Nanobody designs against a bacterial protein

The target is the bacterial protein annotated as "RNA signal recognition particle 4.5S RNA": MAKYVDGFVIKVKKKNMPAYKKMAKLGKKIWLEYGALDYYECAADEFVPWGQGFPKMCNLKKDETILFSFIVYKSKAHRNKVNEKVHADPRMNLDNYDMPFDPKGFALAGFNVLMSK

The starting nanobody, numbered sequentially rather than by an antibody scheme, is: QVQLVESGGGLVQAGGSLRLSCAASGRTKSIKFMGWFRQAPGKEREFVAAITRKRGKKYYADSVKGRFTISRDNAKNTVYLQMNSLKPEDTAVYYCAAARSGTFYFFYPDYYSYWGQGTQVTVSS

In silico complex, binder last:
Amino acid sequence: MAKYVDGFVIKVKKKNMPAYKKMAKLGKKIWLEYGALDYYECAADEFVPWGQGFPKMCNLKKDETILFSFIVYKSKAHRNKVNEKVHADPRMNLDNYDMPFDPKGFALAGFNVLMSK
Amino acid sequence: QVQLVESGGGLVQAGGSLRLSCAASGRTKSIKFMGWFRQAPGKEREFVAAITRKRGKKYYADSVKGRFTISRDNAKNTVYLQMNSLKPEDTAVYYCAAARSGTFYFFYPDYYSYWGQGTQVTVSS
Repeated sequence: MAKYVDGFVIKVKKKNMPAYKKMAKLGKKIWLEYGALDYYECAADEFVPWGQGFPKMCNLKKDETILFSFIVYKSKAHRNKVNEKVHADPRMNLDNYDMPFDPKGFALAGFNVLMSK
Repeated sequence: QVQLVESGGGLVQAGGSLRLSCAASGRTKSIKFMGWFRQAPGKEREFVAAITRKRGKKYYADSVKGRFTISRDNAKNTVYLQMNSLKPEDTAVYYCAAARSGTFYFFYPDYYSYWGQGTQVTVSS
């Protein structure tokens, strides 16, 4: 059965990384509670200059960094059920925290897992 | 079971202003976010602005920031979009939307449970 992934590429101002980590820790807890198989938050370390490169493709500014984050699910149907519950959870309400990134610097897509172990 | 009714659309010259209103009725206690989206012919529906229910936090698309202001009147269950310095590229059908969830996914249309009928805004050069 093919797994499914929600993938995120997020530009975050370097000064906002502590606030991002707080938000990500909460997101990790909530997604896993509702049944996501795995949750990863990966901060950029080094960029390979071969090809177009992440900085150019993302229009990255010098005071920004990139998060590569993804959530793994059993299937697309499972992802839809988990996300329905996550989005309804009061802990995810923006009244309870400030968002540490610009919505325009946020890319989200769903991916079919072609192969894995 | 929430109904949203928009008003205030119309034709305006570039540089002009319009104020859109969206009145919510029904089971409005379930709403965490209200916002505005717009759709130009042949394009996807795009986020314009949103406001949270309790603290009134405001979020804007970059294309409208500084020109548009979202506000609310909790007593009337109404949100407003004040649109200043209008440009021809602001021409679109504007939709009011409401979400039962308050997450940072507010810029995705699929996230919103309730939608108004839309009101046309036309900005002539």

All structures and binding changes here come from a computer model's assessment of predicted interfaces, not from measurement.

The first design carries T52R+G102L+F104Y, and the predicted consequence for complex formation is a loss. Originally, binder T52 hydrogen-bonds to target D95, G102 pairs backbones with target L94, and F104 lies against target L94, M99, F101 and F106. The variant cannot be placed reliably, so no single change can be blamed. The start remains the running best.

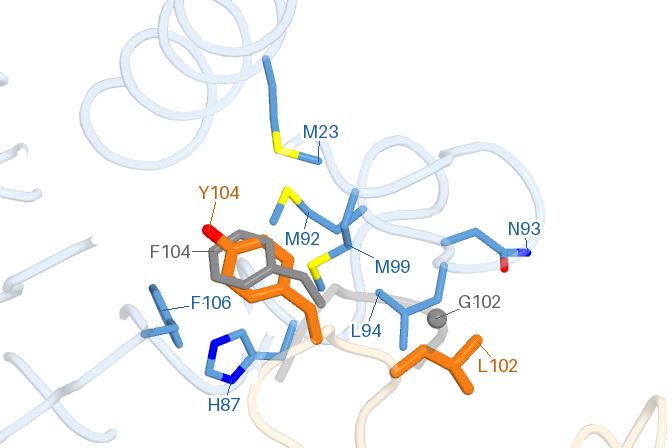
F104Y and G102L near target H87, M92, L94 and M99, with old side chains gray, new ones orange and target residues blue. Throughout, dashed lines are the polar contacts of just the one model drawn; the text follows the consensus of the predictions, so the two can differ.

Next comes R55K+Y59W+F104W+Y105F, for which predicted binding improves. The larger W104 reaches target helix residues M23, G27 and M92 and hydrogen-bonds to the M92 backbone, plausibly filling a hydrophobic pocket better. Binder F105 stays against target F8, W31 and H87, while K55 and W59 keep their predecessors' contacts. The changes go forward together.

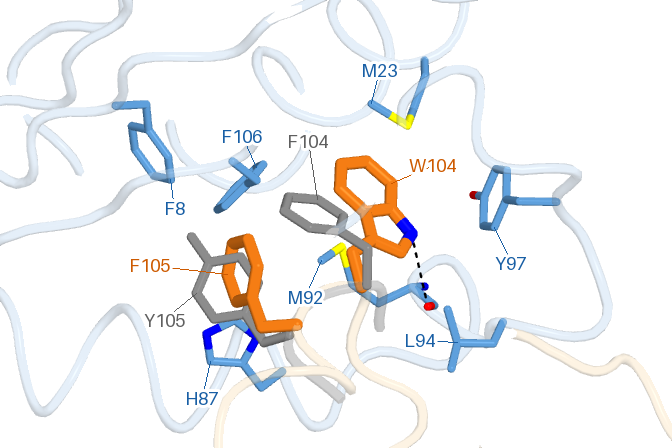
F104W and Y105F among target F8, M23, H87, M92 and Y97.

With W59Q+S101K+Y108L, the modelled interaction is reinforced. Binder Q59 still touches target L94, and its amide adds a hydrogen bond to the Y97 backbone. K101 trades a bond to the target H87 backbone for contact with A88, and binder L108 largely lets go of the target. Framework E46 also gains a salt bridge to target K104. Apparently the gains outweigh the losses, and this becomes the running best.

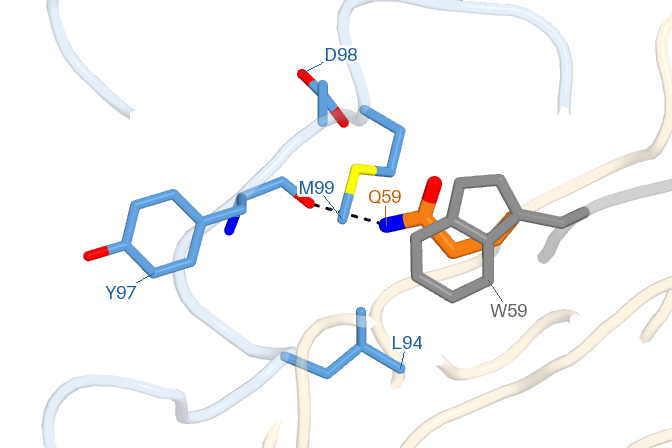
W59Q beside target L94, Y97, D98 and M99.

F33Y+G102P is predicted to improve binding. Binder Y33 rests on target L94 as the phenylalanine did. G102 had by now been only grazing target H87 and M92, whereas proline sits against A88 and may also stiffen CDR3. Both changes are kept.

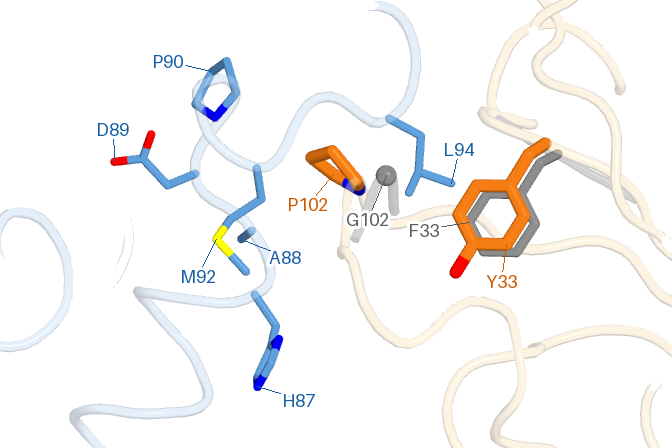
G102P and F33Y with target H87, A88, P90, M92 and L94.

For K32I+R53A, the computed consequence is essentially no difference. Neither original binder side chain holds the target steadily, and afterwards I32 only brushes target N93 while A53 stays clear. These positions seem peripheral, and the running best is unchanged.

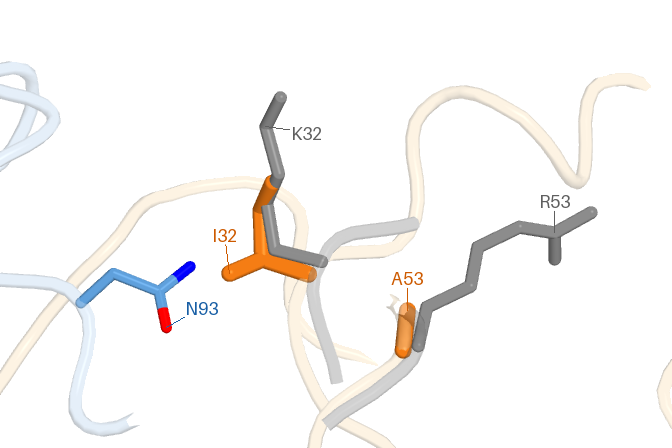
K32I and R53A, with target N93.

The next design is K54R+K57G+F105L+F106Y, and predicted binding worsens sharply. Glycine at binder 57 removes the salt bridge to target D98, a likely cost, and W104 loses its bond to the target M92 backbone. Binder R54, L105 and Y106 keep much the same neighbours as before. The set is discarded.

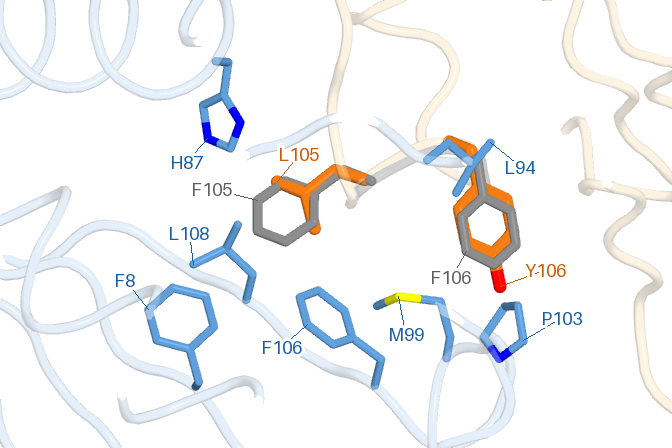
F105L and F106Y near target H87, L94, M99 and F106.

With K54S+K58A+A99L, the predicted interaction is strengthened. Binder K54 hardly reached target D95, but the short serine hydrogen-bonds to it, and binder Y33 gains a bond to the target L94 backbone. Positions 58 and 99 make no steady contact before or after, so serine is the likeliest contributor, though it is not tested alone. This is the new running best.

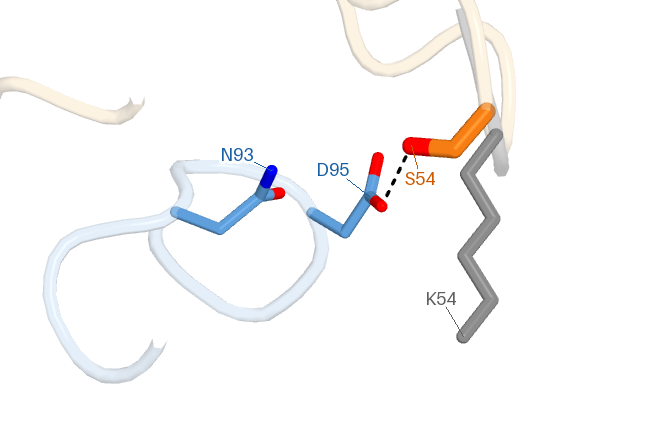
K54S beside target N93 and D95.

K55W+K57M+F107V is predicted to impair binding severely. In the running best, binder K55 and K57 lie against target D95, K57 pairs with D98, and F107 covers target F101, P103 and F106. No trustworthy pose emerges for the variant. Stripping positive charge from beside an acidic loop while shrinking a hydrophobic contact could explain why it falls behind.

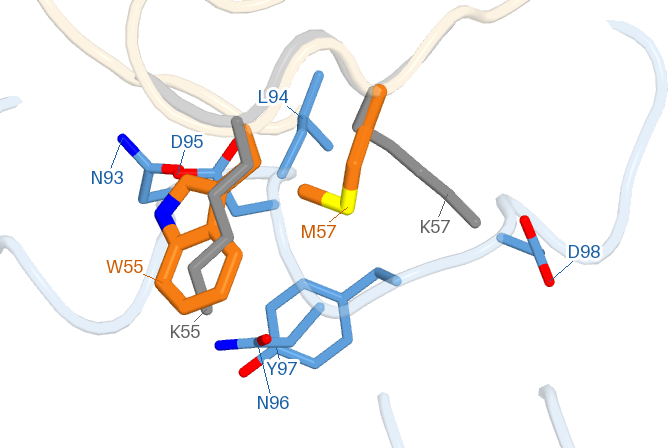
K55W and K57M, laid onto the earlier design's pose, along target N93 to D98.

For F107G+Y111N, the computed consequence is a large loss. Without its ring, binder 107 leaves target F101 and F106 and scarcely reaches P103. Binder Y111 lay against target H87 and hydrogen-bonded to it, but the shorter asparagine makes no steady contact. Either ring, or both, probably matters, and both stay.

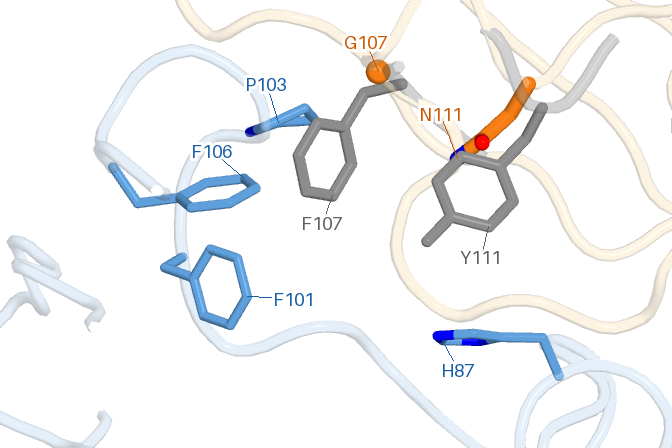
F107G and Y111N with target H87, F101, P103 and F106.

Next is T52I+T103N, and modelled binding worsens greatly. Isoleucine at binder 52 still touches target L94 and D95 but has no hydroxyl to bond with D95, and binder S54 and the K55 backbone lose their bonds to it too. N103 gives up the threonine's hydrogen bond to target H87. New bonds elsewhere, including a salt bridge from binder K55 to D95, apparently do not compensate, so the threonines remain.

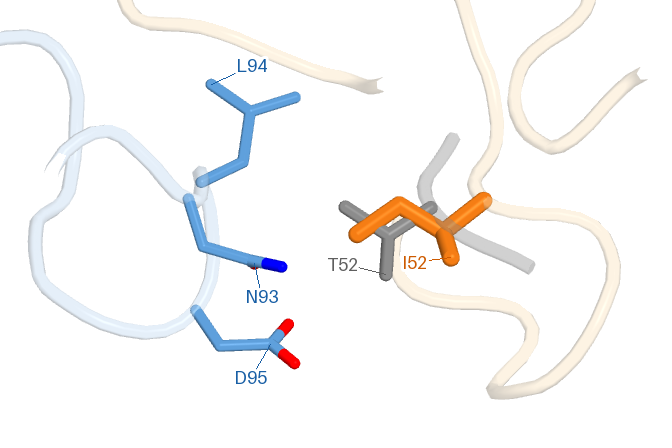
T52I beside target N93, L94 and D95.

With K29F+K32I+F106A, the predicted interaction is reinforced. Binder F106 lay on target L94 and M99, and alanine only grazes L94, but binder Q59 now settles against both and W104 against L94. Perhaps removing the ring makes room for them. Binder F29 has no steady contact and I32 merely skims target N93, so the contacts explain the gain only partly. This becomes the running best.

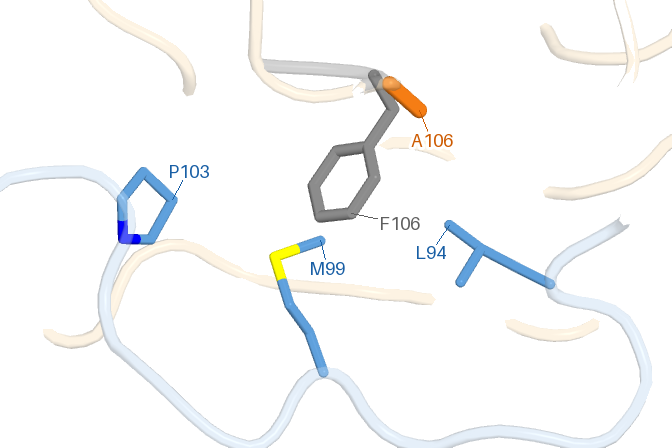
F106A near target L94, M99 and P103.

M34T+K55V+Q59Y+F105S is expected to impair binding badly. Serine at binder 105 abandons target F8 and F106 and hardly meets H87, while V55 loses the hydrogen bonds to target D95 and N96. Y59 still bonds to the target backbone, at L94 and Y97 instead of Y97 and M99, and position 34 stays out of contact. Positions 55 and 105 are the likelier causes, and nothing is kept.

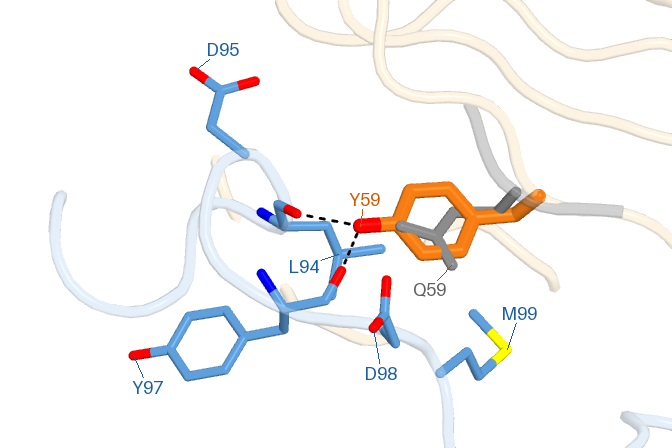
Q59Y alongside target L94, D95, Y97, D98 and M99.

For Y33E+K55L+F105G, the predicted consequence is a heavy loss. The changes remove binder Y33 from target L94, K55 from D95 and N96, and the F105 ring from target F8, H87 and F106. The model finds no dependable pose, though adding negative charge near an acidic loop is plausibly unhelpful. The running best stands.

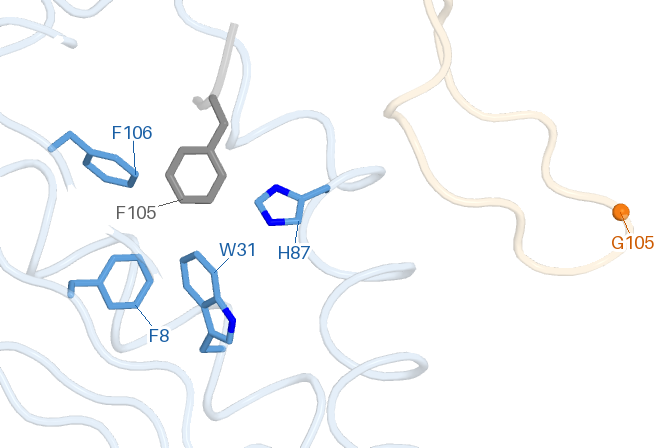
F105G, laid onto the earlier design's pose, with target F8, W31, H87 and F106.

Then comes T52K+K57H+W104I, for which predicted binding worsens steeply. The binder shifts on the target. I104 touches target W31, H87 and M92, losing the tryptophan's reach to M23, L26 and G27 and its backbone bond. Binder K52 bonds to target N93 instead of D95, H57 lacks the D98 salt bridge, and Y33 leaves target L94. With CDR2 and CDR3 both disturbed, blame cannot be divided, and the design is dropped.

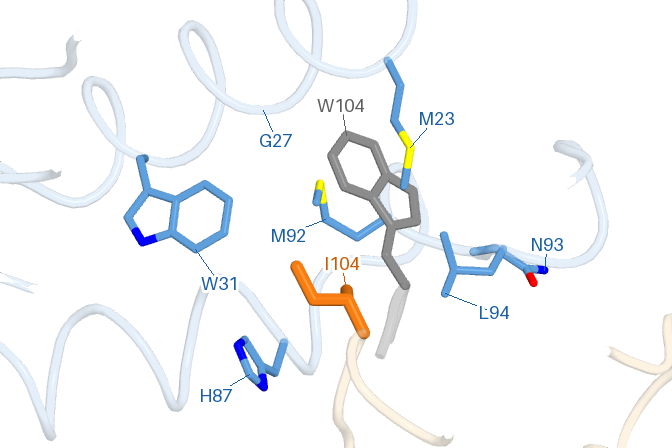
W104I among target M23, G27, W31, H87 and M92.

With I32V+S54K+F107Y, the computed interaction is badly undermined. Restoring lysine at binder 54 forfeits the serine's bond to target D95. Y107 keeps target M99 and P103 but loses F101 and F106, suggesting that a hydroxyl suits this nonpolar patch poorly. V32 remains marginal, and the running best holds.

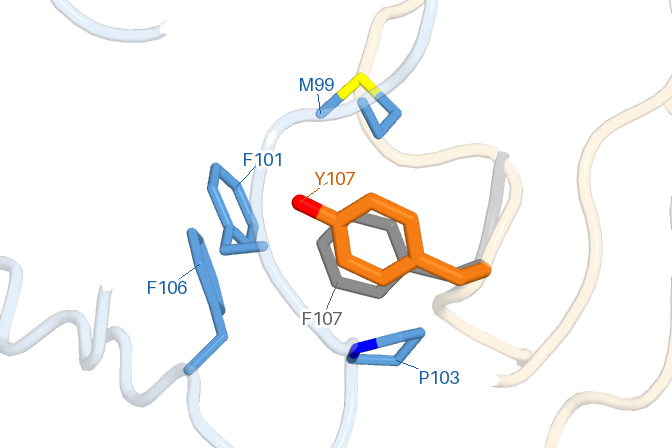
F107Y with target M99, F101, P103 and F106.

S54R+K55R+Y111S is predicted to impair binding greatly. Binder R54 forms a salt bridge with target D95, but R55 loses the backbone bond to that residue while keeping the bond to N96. S111 no longer reaches target H87, and binder T103 loosens its contact there too. An extra salt bridge apparently cannot offset these losses, and the changes are dropped.

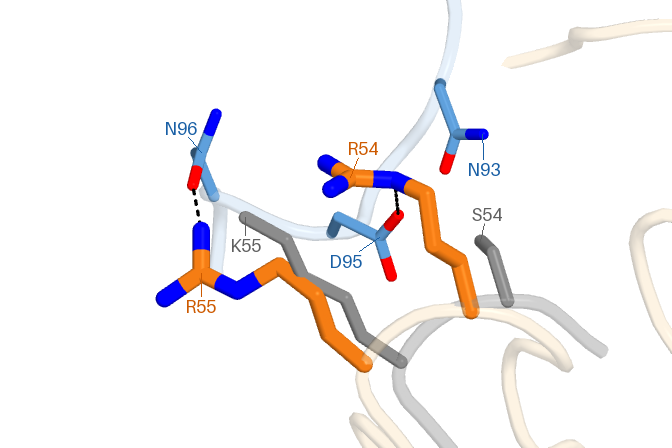
K55R and S54R beside target N93, D95 and N96.

The overall best is the design completed by K29F+K32I+F106A, with a confidently modelled interface and predicted binding far better than the start: QVQLVESGGGLVQAGGSLRLSCAASGRTFSIIYMGWFRQAPGKEREFVAAITRSKGKAQYADSVKGRFTISRDNAKNTVYLQMNSLKPEDTAVYYCAALRKPTWFAFLPDYYSYWGQGTQVTVSS

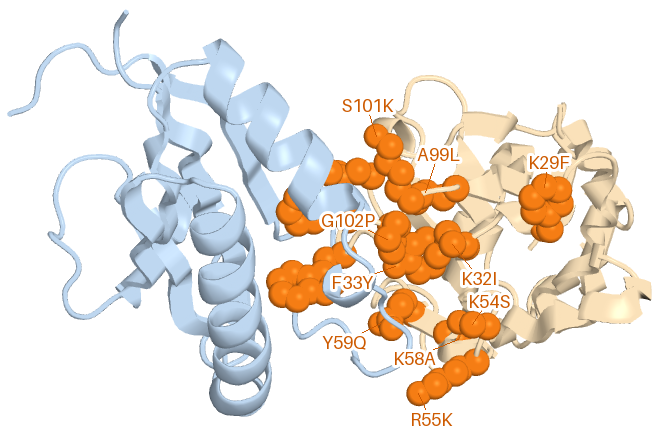
The whole final complex, with the target pale blue, the binder pale orange and side chains that differ from the start as orange spheres.

Since the changes came in groups, preferences at single positions are inferences. In CDR3, the predictions favor tryptophan at binder 104, filling the pocket by target M23, L26, G27, M92 and L94, and phenylalanines at 105 and 107, both against target F106. Binder T103 and Y111 supply hydrogen bonds to target H87, P102 rests on target A88 and P90, and binder 106 can be small.

Along the target's loop from L94 to M99, the predictions favor polar partners: small hydroxyl side chains at binder 52 and 54 for D95, lysine at 55 for N96 and at 57 for D98, and Y33 and Q59 for the exposed backbone. They argue against shrinking the aromatics at binder 104, 105, 107 and 111, making 52, 55 or 57 nonpolar, or putting long basic side chains at 52 or 54 merely because target D95 is acidic.